A binder at this site must displace water from a surface that mixes oily side chains with polar and charged ones, without leaving buried polar groups unpartnered. The target is a DUF424 family protein from a Candidatus Woesearchaeota archaeon, possibly one domain of it, and the binder is a nanobody. Every structure and binding verdict here is computed, with no experiment behind it.

Target sequence: MFYYKIHESHAGYLIAACDKSICGKTLKSKGLEFHVNPRFYKDKTASPTQMKKLLQIASSANLIGKDVVQLAVDLGLIDKENVIKIQGIPHAQVVVVQL

Starting nanobody: EVQLQASGGGLVQAGGSLRLSCAASGRTFGIAAMAWFRQAPGKEREFVTAIAWNPDVTSYTDSVKGRFTISRDNAKNTVYLEMNSLKPEDTAVYYCATTTSSNYYSWNRPDVYDYWGQGTQVTVSS

This is the structural model for those sequences.
Amino acid sequence: MFYYKIHESHAGYLIAACDKSICGKTLKSKGLEFHVNPRFYKDKTASPTQMKKLLQIASSANLIGKDVVQLAVDLGLIDKENVIKIQGIPHAQVVVVQL
Amino acid sequence: EVQLQASGGGLVQAGGSLRLSCAASGRTFGIAAMAWFRQAPGKEREFVTAIAWNPDVTSYTDSVKGRFTISRDNAKNTVYLEMNSLKPEDTAVYYCATTTSSNYYSWNRPDVYDYWGQGTQVTVSS
Repeated sequence: MFYYKIHESHAGYLIAACDKSICGKTLKSKGLEFHVNPRFYKDKTASPTQMKKLLQIASSANLIGKDVVQLAVDLGLIDKENVIKIQGIPHAQVVVVQL
Repeated sequence: EVQLQASGGGLVQAGGSLRLSCAASGRTFGIAAMAWFRQAPGKEREFVTAIAWNPDVTSYTDSVKGRFTISRDNAKNTVYLEMNSLKPEDTAVYYCATTTSSNYYSWNRPDVYDYWGQGTQVTVSS
């Protein structure tokens, strides 16, 4: 299960999504601080099936968490070499532009 | 095609504060991060701090952590650097820069930045 929030921008919809277990945490690595902010990531919940549908229609996505990032990799939306780990937690930013 | 305008520098006594701004204009789509670098006379340009498009992701060099705060206003394409407890060692020209790289571990490298501002002078007297 995932949390997600849809953000509207000039370029379309951004899906911010995270694994439920890490929402609200601050991840720290090598001078970097990454706050998994509920105001950015948490509006609604989604099952893996629902998240797959959301990611396939989004203009872009900001993903943090082992499971949500793996789901995007499995869909072919990101190359795993473009996945960054923060305190061991995968993070990826995806641009999915096609209309 | 991105233009960056840095401002807010000046002369301040040690212990004082300054607030820098960096406004981006032009083709700003795809900017993943904005950063501040600084260069003192006779020194190499060094990383100070960076902020992602998502303002909850920041990075600071150790010497400024706890004293400097980076923030951004995405509606204005503007990044701010609030500098507190300033020291003479903070004296430098401060440059803002943008990158399309979402690899935040590369943010301390000047060669990953695509566009640079002209800089603003910060002078801290003792």

Numbering runs sequentially along each chain. Substitutions are always in the nanobody, and each candidate is compared with the parent sequence, the best design so far.

Q: With V57N in CDR2, is binding tightened or loosened?

A: Loosened, the prediction says. A polar amide replaces a small hydrophobic side chain, but neither version docks convincingly, so contacts cannot explain the drop.

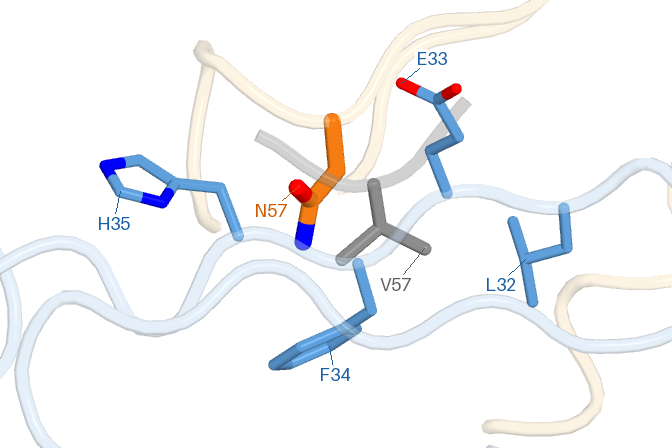
V57N near target L32, E33, F34 and H35, with the old side chain gray, the new one orange and target residues blue. Throughout, dashed lines are the polar contacts of just the one model drawn; a bond that most other predictions lack is treated as absent in the text.

Q: Can I order N54D+S102G without worrying about losing binding?

A: No, predicted binding drops. CDR2 gains a negative charge and CDR3 a flexible glycine, but without a reliable pose neither can be blamed.

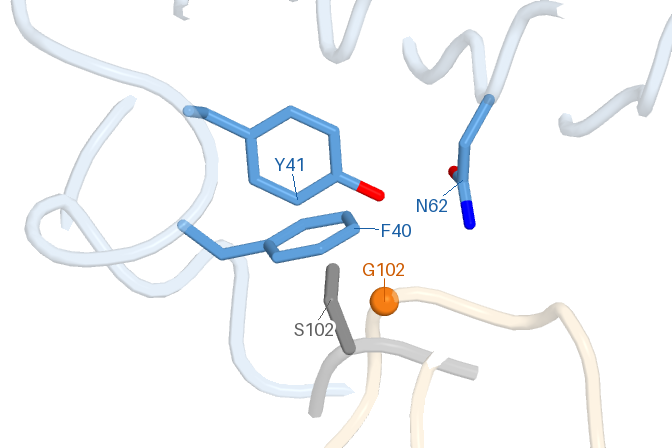
S102G with target F40, Y41 and N62, the old binder laid onto the new pose.

Q: Does V57A disrupt association with the target?

A: No, modelled association is about the same. A pose does emerge, with the little methyl group of A57 against target F34, but the parent sequence stays.

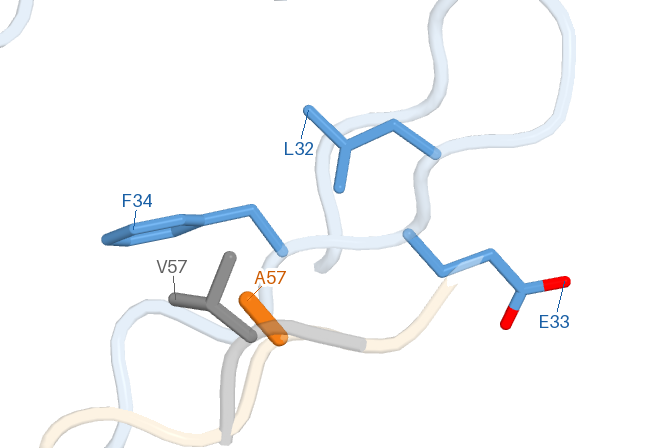
V57A beside target L32, E33 and F34.

Q: How does D56A+Y105T affect recognition of the target?

A: Predicted recognition suffers. CDR2 gives up a carboxylate and CDR3 an aromatic ring, though the docking is too uncertain to say which matters.

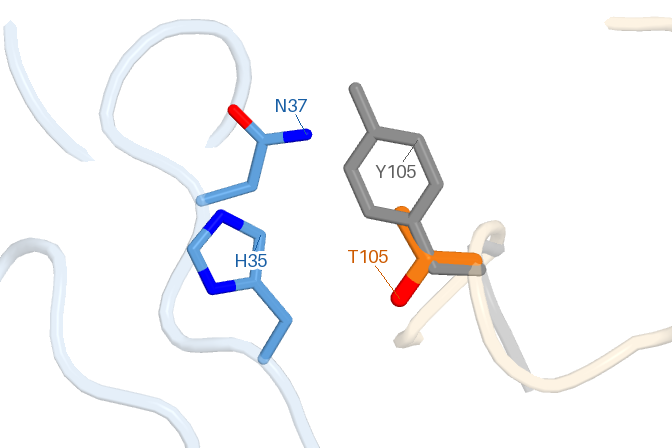
Y105T with target H35 and N37, the old binder laid onto the new pose.

Q: Should S59R be considered a downgrade from the parent sequence?

A: Yes, a computed downgrade. The long, positive side chain in CDR2 produces no dependable pose, leaving the cause open.

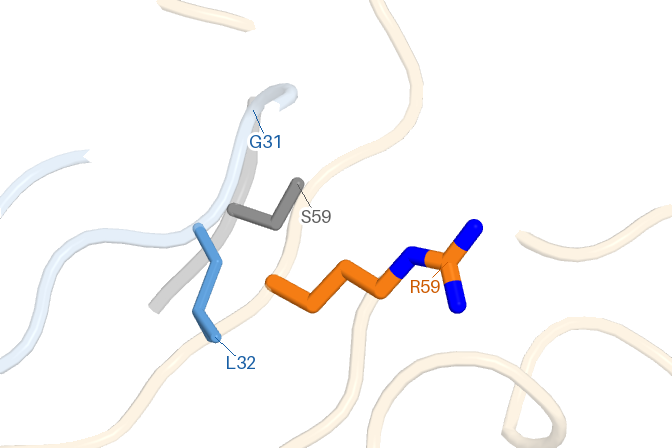
S59R near target G31 and L32.

Q: With V57A+S59R, is binding tightened or loosened?

A: Tightened, by the look of the model. The nanobody now settles with A57 against target F34 and R59 against target G31 and L32. Neither substitution helps alone, so perhaps the smaller residue at 57 lets the strand sit where arginine's long stem can reach the target. This candidate becomes the parent sequence.

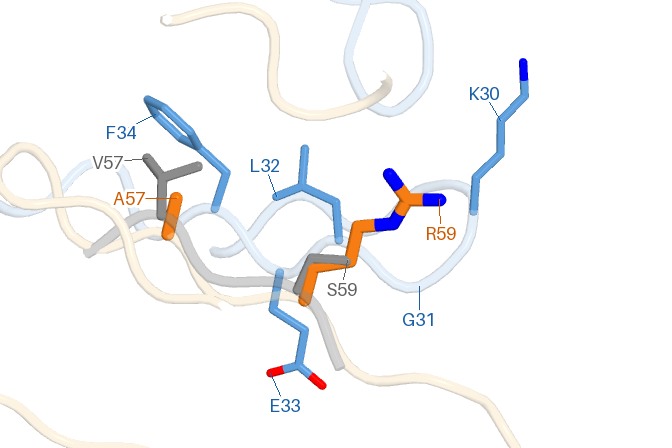
V57A+S59R alongside target K30, G31, L32, E33 and F34.

Q: Can I order D56Q+N103W and expect binding to hold?

A: No, predicted binding falls sharply. In the parent, D56 pairs its backbone with that of target H35 and hydrogen-bonds to target N37, while N103 in CDR3 only grazes target I84. The candidate has no trustworthy pose. Longer, neutral glutamine may miss N37, or tryptophan may not fit.

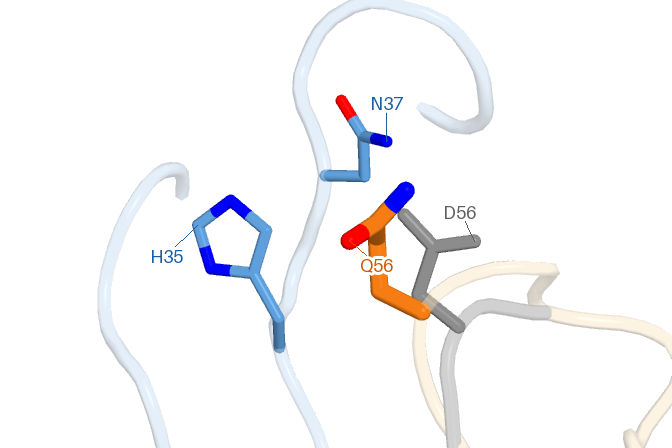
D56Q near target H35 and N37.

Q: Does P55Y+T58F disrupt association?

A: No, modelled association is greatly promoted. In CDR2, P55 rests on target F34, F40 and Y41. Y55 gives up Y41 but keeps the phenylalanines and adds a hydrogen bond to target Q93, as suits a ring with a polar tip. F58 retains threonine's backbone pairing with target E33 and also packs against that residue.

Either could supply the gain, which comes although N54, R59 and Y104 lose contact with target F40, G31 and I86, respectively. Both substitutions join the parent sequence.

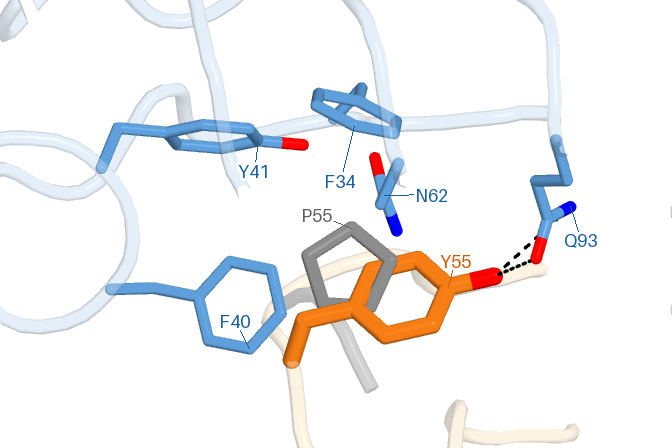
P55Y among target F34, F40, Y41, N62 and Q93.

Q: What does F58L+Y105V do to recognition?

A: Predicted recognition suffers badly. L58 preserves the pairing and packing with target E33, but V105 has no lasting contact where Y105 leans on target I84. Valine may be too short, though it is not tested alone. S102 and Y104 also lose hydrogen bonds to target Q93, and added packing by Y55 and Y104 does not compensate.

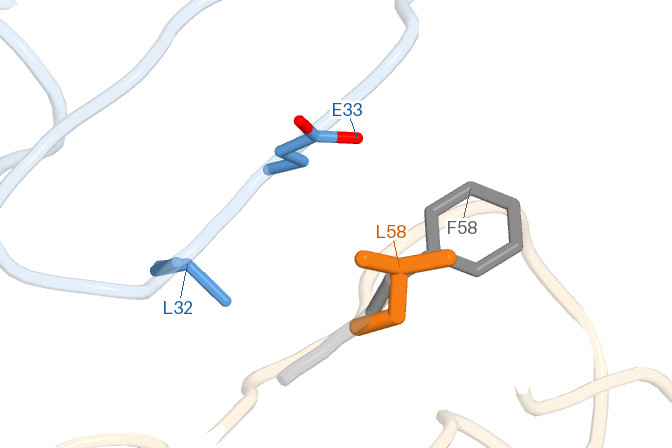
F58L beside target L32 and E33.

Q: Is F29S+Y55P a downgrade?

A: Yes, a large one in the prediction. F29 in CDR1 lies against target H10, whereas serine makes no stable contact. Proline at 55 still meets target F34 and F40 but loses the hydrogen bond to target Q93, as does S102. Despite new packing elsewhere, removing these rings is costly, and their shares cannot be separated.

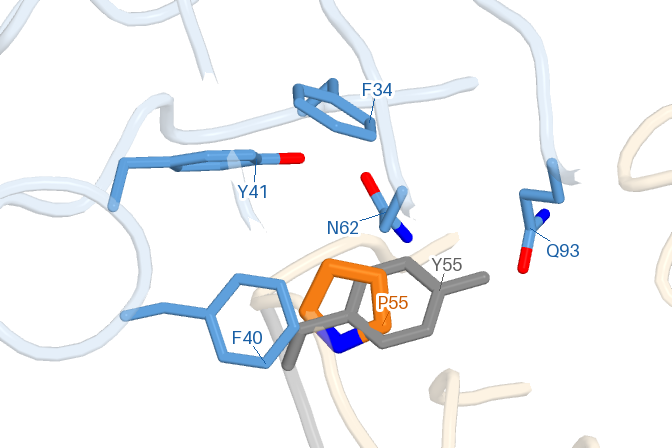
Y55P among target F34, F40, Y41, N62 and Q93.

Q: With F58H, is binding tightened or loosened?

A: Loosened, according to the model. H58 keeps the backbone pairing and packing with target E33, so its own contacts do not explain the decline. A smaller, more polar ring may cover the glutamate's carbon stem less well. Elsewhere, S102 and Y104 lose hydrogen bonds to target Q93, while Y55, N103 and Y104 gain packing.

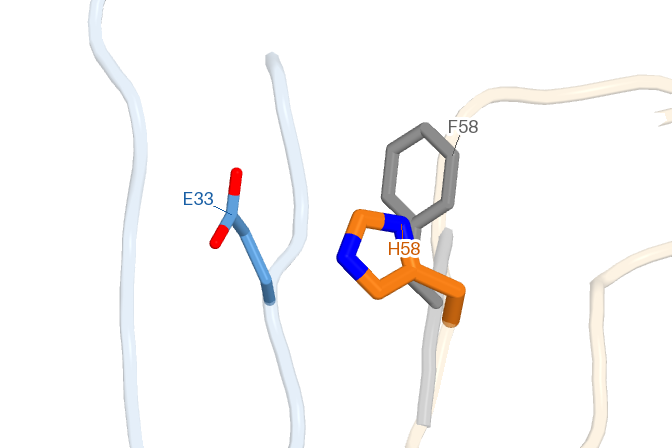
F58H beside target E33.

Q: Can I order S101N without risking binding?

A: Yes, binding is expected to improve. Neither residue at this CDR3 position touches the target consistently, so the effect is probably indirect, perhaps through loop shape. F29 gains packing on target A11, and Y55 on target H91 and Q93. S102 and Y104 again lose their hydrogen bonds to Q93, which therefore look dispensable. S101N enters the parent sequence.

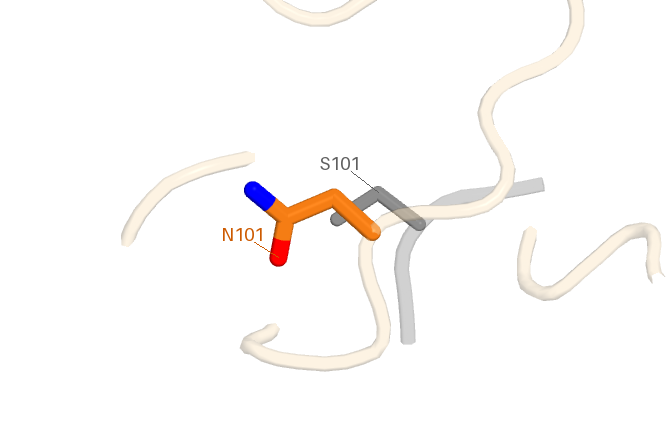
S101N, with no target residue near enough to draw.

Q: Does D56N+F58T disrupt association?

A: Yes, modelled association is severely disrupted. The parent's backbone pairing with target E33 and H35, and its hydrogen bond to target N37, give way to uncertain docking. An earlier parent docks with T58, which casts suspicion on losing aspartate's charge, but does not prove the case.

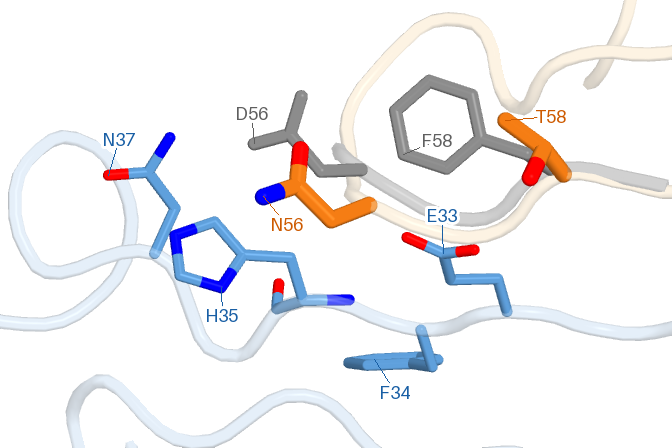
D56N+F58T with target E33, F34, H35 and N37, the variant laid onto the earlier design's pose.

Q: How does N54W affect recognition?

A: Computed recognition suffers. N54 in CDR2 brushes target L14 and F40, and tryptophan only brushes F40. The large ring gains no real packing from these hydrophobic neighbours and may fit the loop poorly.

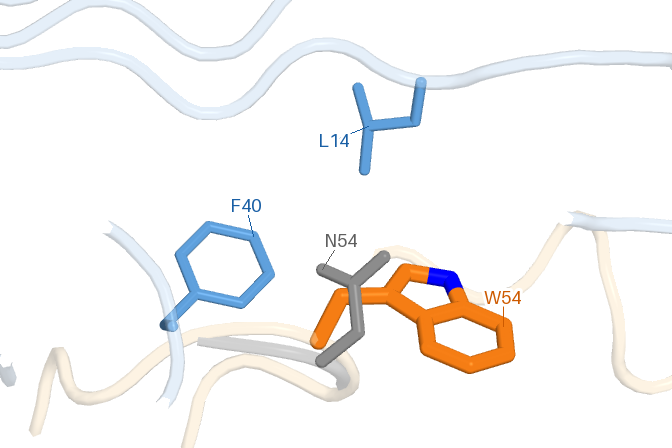
N54W near target L14 and F40.

Q: Should F58L+Y104Q count as a downgrade?

A: Yes, a predicted downgrade. L58 again keeps the contacts with target E33. In CDR3, Q104 preserves tyrosine's packing on target L32 and hydrogen bond to target H91, but no longer meets target I84. An amide seemingly replaces the polar tip better than the ring, though leucine may share the blame.

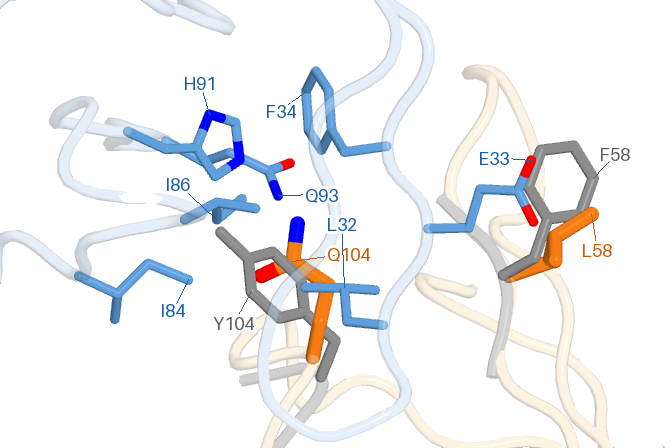
F58L+Y104Q with target L32, E33, F34, I84, I86, H91 and Q93.

Q: With Y55W+S102A, is binding tightened or loosened?

A: Greatly loosened, by the look of the prediction. W55 covers target F34, F40, H91 and Q93 as tyrosine does, but lacks the hydrogen bond to Q93. Position 102 only skims target I84 and Q93 with either side chain. The missing tyrosine hydroxyl is a plausible cause, although S102A could alter the loop.

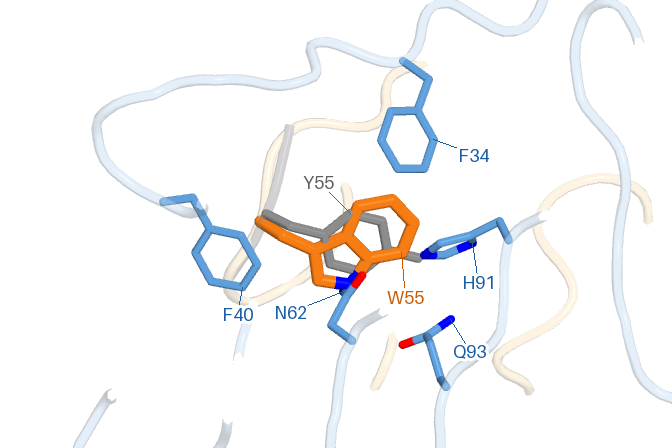
Y55W among target F34, F40, N62, H91 and Q93.

The best design carries P55Y+V57A+T58F+S59R+S101N. Its modelled interface is confident, and its predicted binding is far better than the start's.

Final nanobody: EVQLQASGGGLVQAGGSLRLSCAASGRTFGIAAMAWFRQAPGKEREFVTAIAWNYDAFRYTDSVKGRFTISRDNAKNTVYLEMNSLKPEDTAVYYCATTTNSNYYSWNRPDVYDYWGQGTQVTVSS

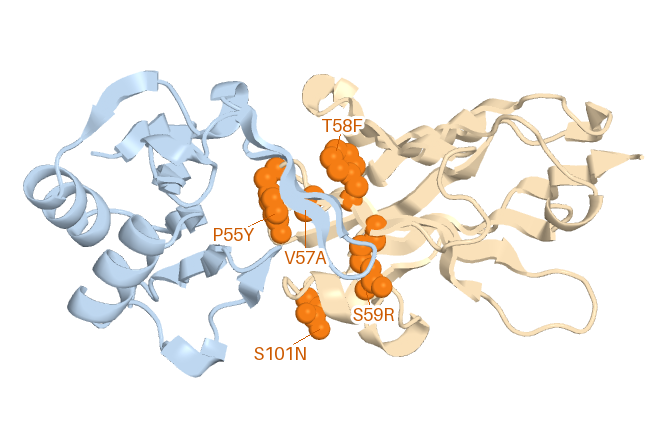
The final complex, with the target pale blue, the binder pale orange and side chains that differ from the start as orange spheres.

The predictions favor a CDR2 that pairs backbone to backbone with the target's strand at E33 and H35. Within it, they favor aspartate at 56 for target N37, phenylalanine at 58 over target E33, and tyrosine at 55, which covers target F34, F40 and H91 while hydrogen-bonding to Q93. Small A57 and long R59, the latter on target L32, help as a pair.

In CDR3, Y104 and Y105 cover the hydrophobic target residues L32 and I84 and hydrogen-bond to target H91 and the K85 backbone, respectively. N103 adds packing on I84, N101 seems to help indirectly, and F29 in CDR1 rests on target A11.

The predictions argue against tryptophan at 54 and histidine at 58. Less firmly, since these substitutions come in pairs, they discourage replacing D56 or Y55 and shrinking the rings at 29, 104 and 105. This target appears to favor aromatic packing with well-placed polar groups over bulk alone.